# An antibody Fv against ribosome-binding factor A

An arginine in a loop of bacterial ribosome-binding factor A marks the site studied here. The starting antibody meets it with a pair of acidic side chains and a tyrosine, and also covers the rest of the loop and the neighbouring helical surface. Nothing here has been tested at the bench: structures and effects on binding alike are computed.

Target sequence: MTSRRTLKAAEAIREVVSMTILTGLRDPRVQDVTVTHVEVSPDMRQAKVHVSVMGDEAKQKLSLHGLRSSAGFLQSKISERIDTRYTPRLVFELDDGVKKSIAIAKLLEEVLEKDRAAPADQEPEESEEQETSE

Starting Fv: VH: EVQLVESGAEVKKPGSSVKVSCKASGDTLSSSYISWVRQAPGQGLEWMGGIVPIRGTANYAQKFQGRVTITADESTSTAYMELSSLRSEDTAVYYCAREPEPDEDVDYFYDAMDVWGQGTTVTVSS VL: QSALTQPASVSGSLGQSVTISCTGSSSKIWKYFPFSWYQQHPGKAPNLMIYDKLRESGVSNRFSGSKSGNTASLTISGLQAEDEADYYCSSNDGSFGQVFGGGTKLTVL

Predicted complex (target, then binder):
């Protein structure tokens, strides 16, 4: 059951973990990680941190490995941000669905950007043909 | 199954450098974290640094920052540790070691070294 | 001067139990990091025994690991002569590297 308290904790944890990965986590095993969402258990003892990790399966496992190794550091940072009796234990899970959606969106953006940003020489030639008919 | 085989013993003069190799057999280095640990005679274990071969990224213990360089060659499944400006107190056995493979059934994870090389004795004598 | 403190030596009689402690210098950090334990016989490479609370494959169930706050403990029950060795704990060094404790010599009486 999701309460206002667990929702606030989940957002705080997402912010802390995301910022720490970007600015303070110096584990060489952790690369190309994005936190997609966080779920906090009703008793506030556990937080599932869903992550998207770029790369093949070997690189994904390695980044997850490094995140799990860094859980203590991340939990210490979380304990500074949230005022609870227990700092939730972090459980990292791979969120492949969001990663695939991001990859597809980037591919579409690249295709659309090529079509829109076509050099003036190419695009005016095609556009001039279409525009003179209009 | 996986074994780490290190290069042979070396005798060096103060001020020189040593480069120890660590070749993985039966598996690749690309998905592992490879550490270097030394042990002077009659002393304890001292972590020097390590490398993530598939990323080419290394980290070092502060004591060795600036003197140690750790590299890896995925094509030969070999890691290297080079220690420069050698002193007599660098006389030690130098081990390479790797992390355990992640267990899919365990949701938590190791900062440990489950496979160790046989050790390379480096003697720095004047 | 290690961030992880172990007693220099411990002893126990055959068949008894012994506990070796390993304490991180800061409870702020090490209460969140797992500890590992290695056994080293003279002239041999270290051998991983425990990573956090889990035994490495092939390690006798006489060996168990536990942790309370920033202190990890290795307990060896039913002491045998071959348990006489040096034992090292390890954990994160607080900067995403690793650190070993100073080591504990176990003497079996």
């Amino acid at each position: 059951m999701t309460s206002r308290r667990t929702l606030k904790a989940a957002e705080a944890i997402r912010e802390v973990v995301s910022m720490t990965i970007l600015t303070g986590l110096r584990d060489p095993r952790v690369q190309d990680v994005t936190v997609t969402h966080v779920e906090v258990s009703p008793d506030m003892r556990q937080a599932k941190v869903h992550v998207s990790v770029m790369g093949d399966e070997a690189k994904q496992k390695l980044s997850l490995h490094g995140l799990r190794s860094s859980a203590g550091f991340l939990q210490s940072k979380i304990s500074e941000r949230i005022d609870t009796r227990y700092t939730p234990r972090l459980v990292f899970e791979l969120d492949d669905g969001v990663k695939k959606s991001i990859a597809i969106a980037k591919l579409l953006e690249e295709v659309l950007e090529k079509d829109r940003a076509a050099p003036a020489d190419q695009e005016p030639e095609e556009s001039e043909e279409q525009e003179t008919s209009e | 199954e996986v074994q780490l085989v290190e290069s042979g013993a070396e005798v060096k003069k103060p001020g020189s450098s040593v480069k120890v190799s660590c070749k993985a057999s039966g598996d690749t280095l690309s998905s592992s974290y490879i550490s270097w640990v030394r042990q002077a005679p009659g002393q304890g274990l001292e972590w020097m640094g390590g490398i993530v071969p598939i990323r080419g990224t290394a980290n070092y213990a502060q004591k060795f920052q600036g003197r140690v360089t750790i590299t890896a060659d995925e094509s030969t499944s070999t890691a290297y540790m080079e220690l420069s400006s050698l002193r007599s107190e660098d006389t030690a056995v130098y081990y390479c070691a790797r992390e355990p493979e992640p267990d899919e059934d365990v949701d938590y994870f190791y900062d440990a070294m489950d496979v160790w090389g046989q050790g390379t004795t480096v003697t720095v004598s004047s | 001067q290690s961030a992880l403190t172990q007693p220099a030596s411990v002893s126990g009689s055959l068949g008894q139990s012994v506990t070796i402690s390993c304490t991180g210098s800061s409870s702020k950090i090490w209460k969140y990091f797992p500890f590992s334990w290695y056994q080293q016989h003279p002239g041999k490479a270290p051998n991983l025994m425990i990573y956090d609370k889990l035994r490495e494959s092939g390690v006798s169930n006489r060996f168990s690991g536990s942790k309370s706050g920033n202190t990890a403990s290795l307990t060896i029950s039913g002491l045998q002569a071959e348990d006489e060795a040096d034992y090292y704990c390890s954990s994160n060094d607080g900067s995403f590297g690793q650190v070993f404790g100073g080591g504990t010599k176990l003497t079996v009486l």

Antibody residues are marked HC (heavy chain) or LC (light chain), and unmarked residues belong to the target. Numbering is sequential along each chain. Each trial is compared with the parent sequence, the best design up to that point.

1. The edit is T to S at HC position 57, in CDR-H2, where threonine hydrogen-bonds to the backbone of P28. Predicted binding is about unchanged, and the parent sequence stays. Serine rests against P28 without that bond, while LC Y32 gains a bond to T87, so the differences may cancel.

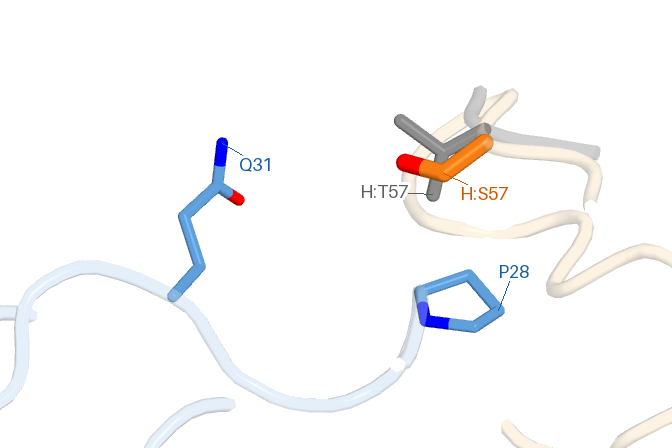
T to S at HC position 57 near P28 and Q31, with the old side chain gray, the new one orange and target residues blue. Only one of the repeated predictions is pictured each time, with dashes for its possible hydrogen bonds; the description keeps to bonds found in a majority of the models.

2. This trial combines N to S at HC position 59, Y to D at HC position 110 and F to V at LC position 96. The asparagine lies against P28, the tyrosine grazes R29 and H65, and the phenylalanine covers L25, R26, D27 and F73. The set is expected to hurt and is dropped. No reliable arrangement of the complex emerges, so the cause cannot be traced.

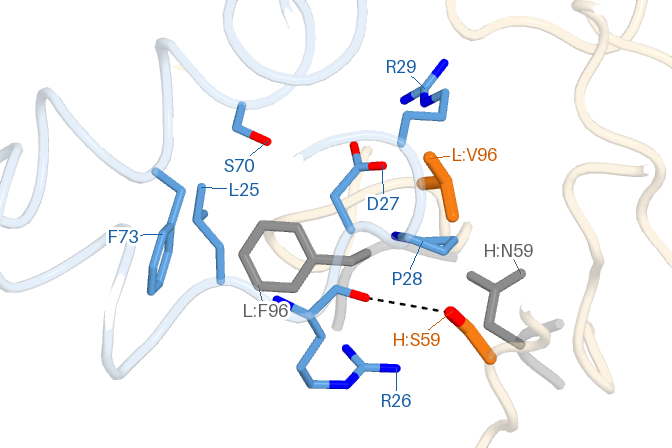
F to V at LC position 96 and N to S at HC position 59, with L25 through R29, S70 and F73.

3. F to G at LC position 96 removes the CDR-L3 ring that lies across L25, R26, D27 and F73. The result is a predicted gain, and glycine is carried forward. It only brushes D27, but the antibody shifts: HC R55 bonds to the R29 backbone and LC Y32 to T87, while HC T57 loses its bond to P28 and HC E104 its salt bridge to K61. Despite its contacts, the bulky ring may have prevented a better overall fit.

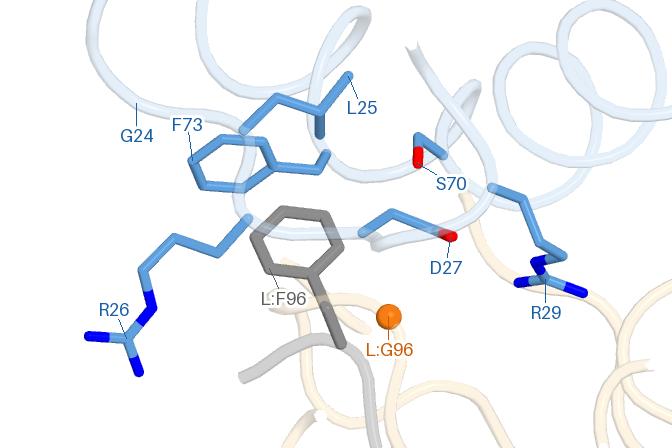
F to G at LC position 96, with L25, R26, D27 and F73.

4. The edits are V to L at HC position 52, T to V at HC position 57 and Y to F at HC position 110. The original valine sits against P28 and R29, the threonine skims P28 and Q31, and the tyrosine now meets R68 and S69. The variant scores far below the parent sequence and is discarded. Its placement is uncertain; crowding at the target loop or the loss of hydroxyl groups could be responsible.

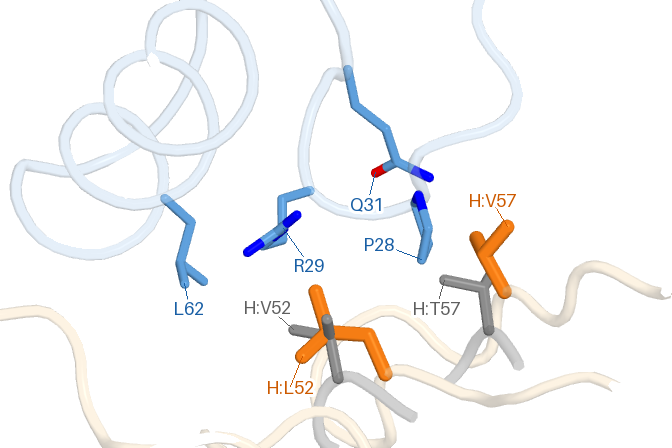
V to L at HC position 52 and T to V at HC position 57, with P28, R29, Q31 and L62.

5. N to E at HC position 59 accompanies Y to T at LC position 32 and F to T at LC position 33. The asparagine touches P28, while the CDR-L1 rings together cover G72, F73, Q75 and S76, with the tyrosine bonding to T87. A large predicted loss rules the set out. The complex cannot be modelled with confidence, but threonines plausibly cover too little of the helix.

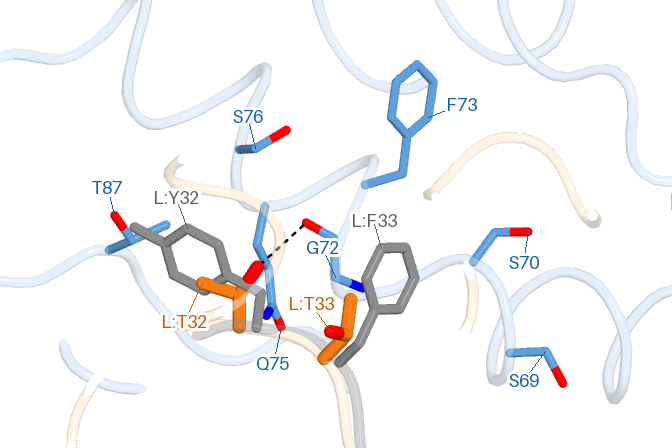
Y to T at LC position 32 and F to T at LC position 33, with G72, F73, Q75, S76 and T87.

6. N to S at HC position 59, beside P28, is paired with Y to R at LC position 32, whose ring contacts G72, Q75 and S76 and whose hydroxyl can bond to T87. The pair is predicted to impair binding severely and is not kept. No dependable structure results. Both positions also change in trial 5, so either or both may matter.

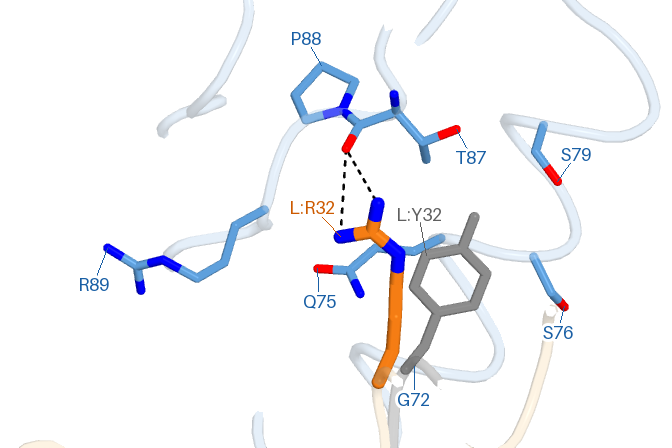
Y to R at LC position 32, with G72, Q75, S76 and T87.

7. F to T at HC position 109 replaces a CDR-H3 ring now only in glancing contact with H65. The variant scores level with the parent sequence, which stands. Threonine settles against R68 and S69, and HC E104 regains its salt bridge to K61. The ring appears dispensable.

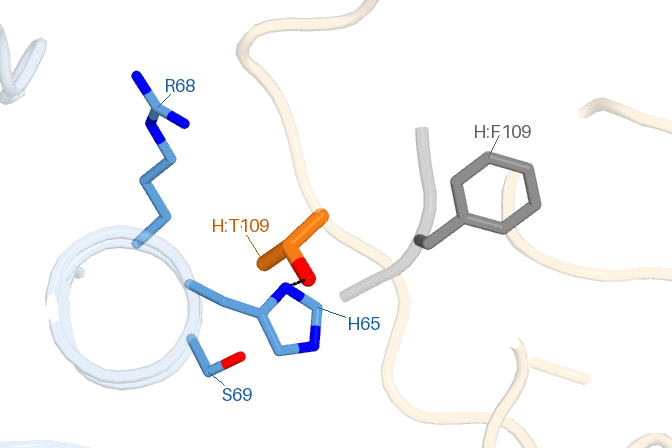
F to T at HC position 109, with H65, R68 and S69.

8. In CDR-L3, G to N at LC position 96 comes with G to L at LC position 97. The first glycine brushes D27, and the second has no lasting contact. The pair is expected to enhance affinity greatly and enters the parent sequence. Asparagine bonds to S70 and the L25 backbone and rests on F73, while leucine lies along R26. HC T57 and HC N59 gain bonds to the backbones of P28 and R26, respectively, though HC D111 loses its bond to S69. A compact amide bridging loop and helix probably suits this spot, but the edits' contributions cannot be separated.

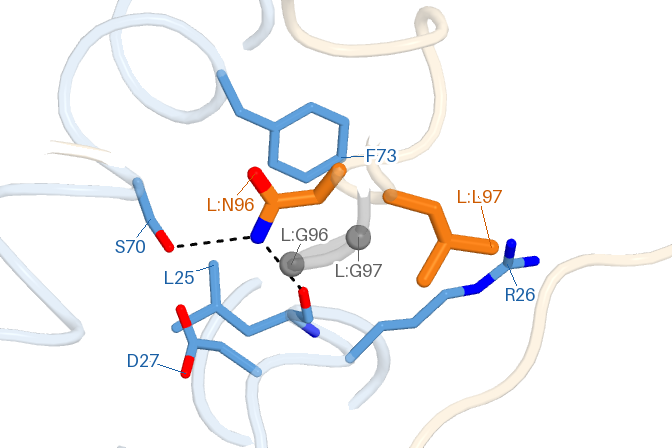
G to N at LC position 96 and G to L at LC position 97, with L25, R26, S70 and F73, the old binder overlaid on the new pose.

9. I to Y at LC position 29 enlarges a CDR-L1 residue that just reaches S76. Predicted binding falls sharply, and isoleucine stays. Tyrosine presses on S76, but hydrogen bonds from LC S95 to R26 and from LC N96 to the L25 backbone disappear. In this setting, the added bulk may disturb CDR-L3.

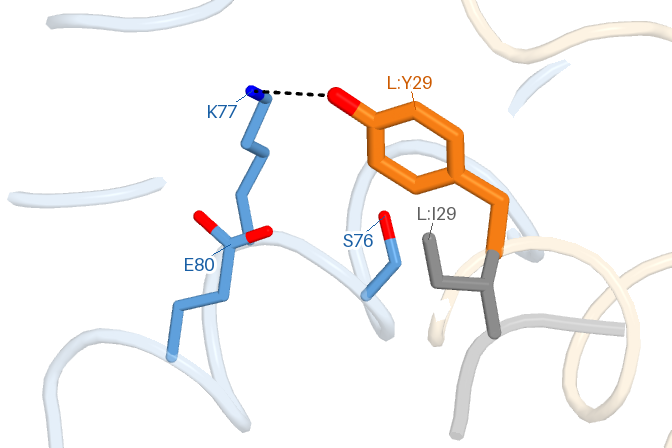
I to Y at LC position 29, with S76, K77 and E80.

10. F to Q at LC position 33 exchanges the ring over G72 and F73 for an amide. This is expected to hurt badly and is rejected. Glutamine still touches G72 and bonds to the S69 and G72 backbones, but loses F73, and LC N96 lets go of L25, S70 and F73. New hydrogen bonds apparently cannot replace aromatic packing that also supports a neighbouring loop.

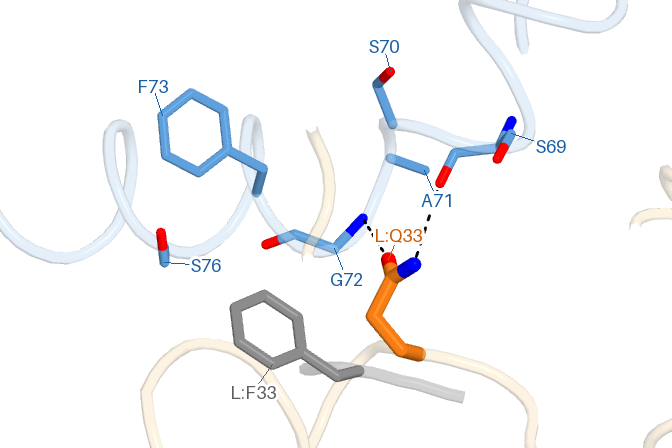
F to Q at LC position 33, with S69, S70, G72 and F73.

11. The edits are F to T at HC position 109, I to Y at LC position 29 and N to K at LC position 92. The phenylalanine leans on H65, while the isoleucine and asparagine graze S76 and F73, respectively. Little change is predicted, and none is retained. Threonine keeps the H65 contact, and tyrosine only skims S76. Lysine, although near the positive R29, bonds to the side chain and backbone of S69, and HC D111 regains its S69 bond. These bonds may offset the tyrosine's cost in trial 9.

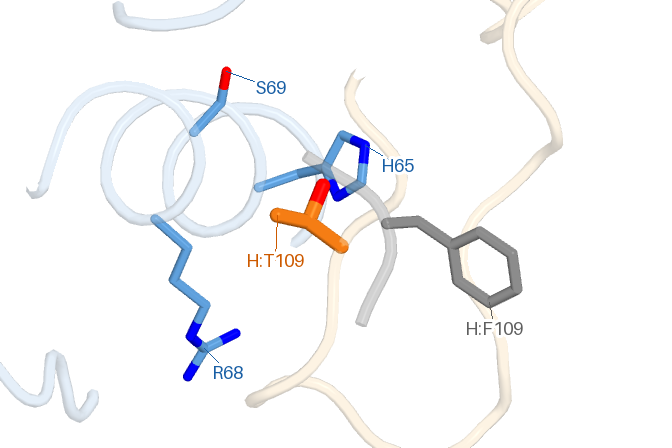
F to T at HC position 109, with H65, R68 and S69.

12. R to D at HC position 55 is combined with F to K at LC position 33. The arginine bonds to Q31, S63 and the K59 backbone and lies against L62; the phenylalanine covers G72 and F73. The predicted loss is large, leaving the parent sequence in place. No trustworthy complex is obtained, but aspartate is probably too short to span the arginine's partners, and lysine a poor substitute for the ring.

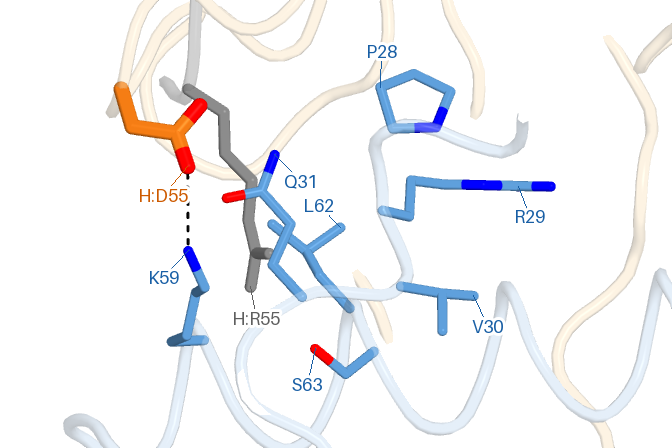
R to D at HC position 55, with Q31, K59, L62 and S63.

13. D to E at HC position 107 lengthens a CDR-H3 acid in marginal contact with R68. The edit is expected neither to help nor to hurt and is left behind. Glutamate reaches V91 and its backbone bonds to R68, contacts that seem too peripheral to matter.

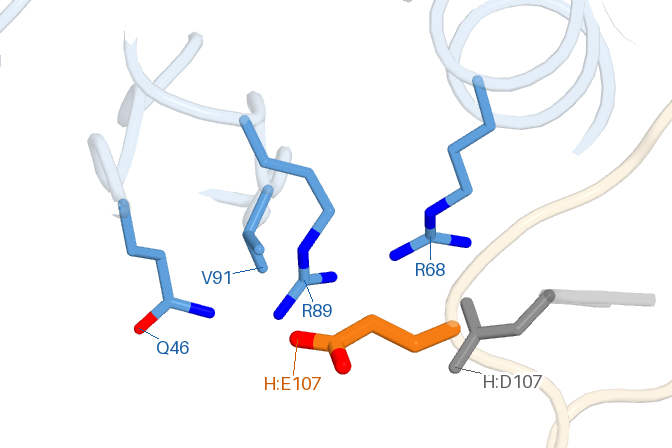
D to E at HC position 107, with Q46, R68, R89 and V91.

14. Y to I at HC position 33 alters the CDR-H1 residue lying against P28 and R29. The variant scores about even, so tyrosine remains. Isoleucine touches the same pair, suggesting that nonpolar bulk suffices here.

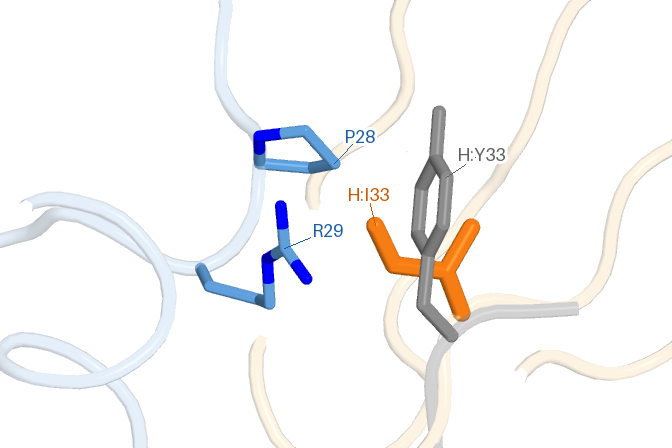
Y to I at HC position 33, with P28 and R29.

15. This trial joins T to S at HC position 57, Y to Q at HC position 108 and N to K at LC position 92. The threonine touches P28 and bonds to its backbone, the tyrosine has no persistent contact, and the asparagine grazes F73. The set is predicted to improve binding and is carried forward. Serine preserves the P28 contacts, and glutamine stays uninvolved. Lysine and HC D111 bond to S69 as in trial 11, while LC S95 loses its bond to R26. The bonds to S69 are a plausible source of the gain, though no trial isolates the lysine.

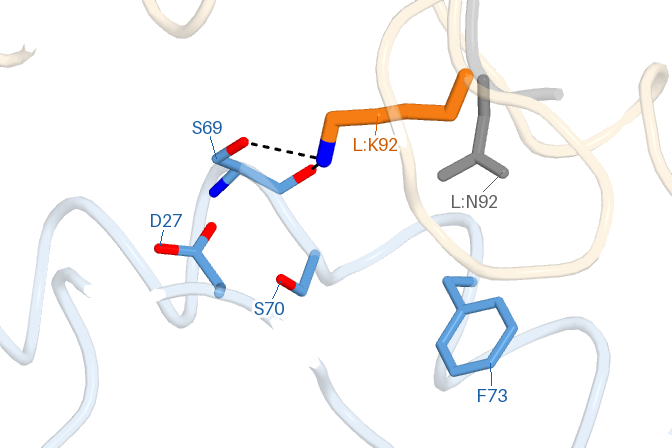
N to K at LC position 92, with D27, S69, S70 and F73.

16. The edits are Y to A at HC position 33, F to V at LC position 33 and L to N at LC position 97. The tyrosine covers P28 and R29, the phenylalanine G72 and F73, and the leucine R26. Together they are expected to reduce affinity and are not adopted. Alanine loses steady contact, valine reaches only G72, asparagine scarcely meets R26, and LC K92 loses its S69 bonds. Thinner packing is the likely cause, with each edit's share unknown.

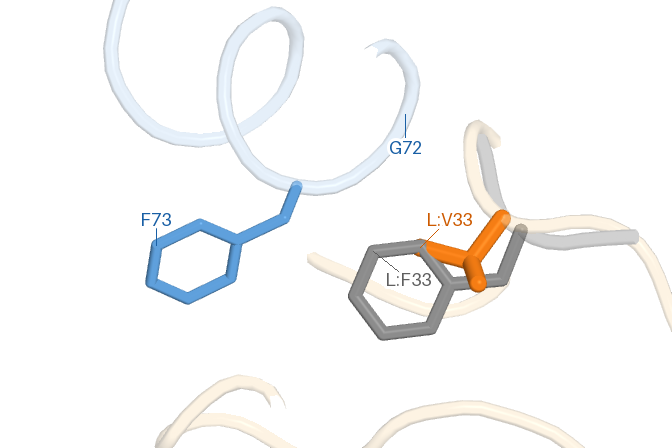
F to V at LC position 33, with G72 and F73.

The best design comes from trial 15. It scores far above the start in predicted binding and has a confidently modelled interface. Its new residues are HC S57, HC Q108, LC K92, LC N96 and LC L97.

Final Fv: VH: EVQLVESGAEVKKPGSSVKVSCKASGDTLSSSYISWVRQAPGQGLEWMGGIVPIRGSANYAQKFQGRVTITADESTSTAYMELSSLRSEDTAVYYCAREPEPDEDVDQFYDAMDVWGQGTTVTVSS VL: QSALTQPASVSGSLGQSVTISCTGSSSKIWKYFPFSWYQQHPGKAPNLMIYDKLRESGVSNRFSGSKSGNTASLTISGLQAEDEADYYCSSKDGSNLQVFGGGTKLTVL

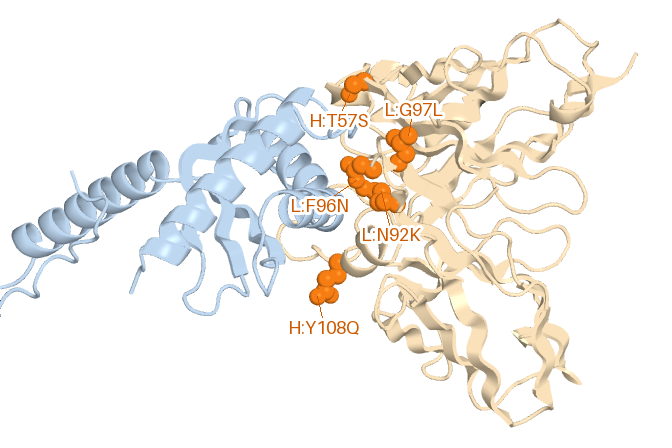
The final complex, with the target pale blue, the binder pale orange and side chains that differ from the start as orange spheres.

The predictions favor a binder that holds the target's loop and helical surface together. Around R29, the best design keeps the acids HC E99 and HC D111, which no trial varies, and packing from HC V52 and a tyrosine or isoleucine at HC position 33. The long HC R55 links Q31 to S63, while HC N59 and a small hydroxyl residue at HC position 57 bond to the loop backbone. Over G72 and F73, the clearest preference is for the aromatic LC F33, with LC Y32 alongside. In CDR-L3, the favored combination is lysine at LC position 92, a compact amide at 96 and leucine at 97. HC positions 107 to 109 appear tolerant. The predictions argue against phenylalanine at LC position 96, tyrosine introduced alone at LC position 29, and trading the CDR-L1 rings for small or polar side chains, even when new hydrogen bonds form.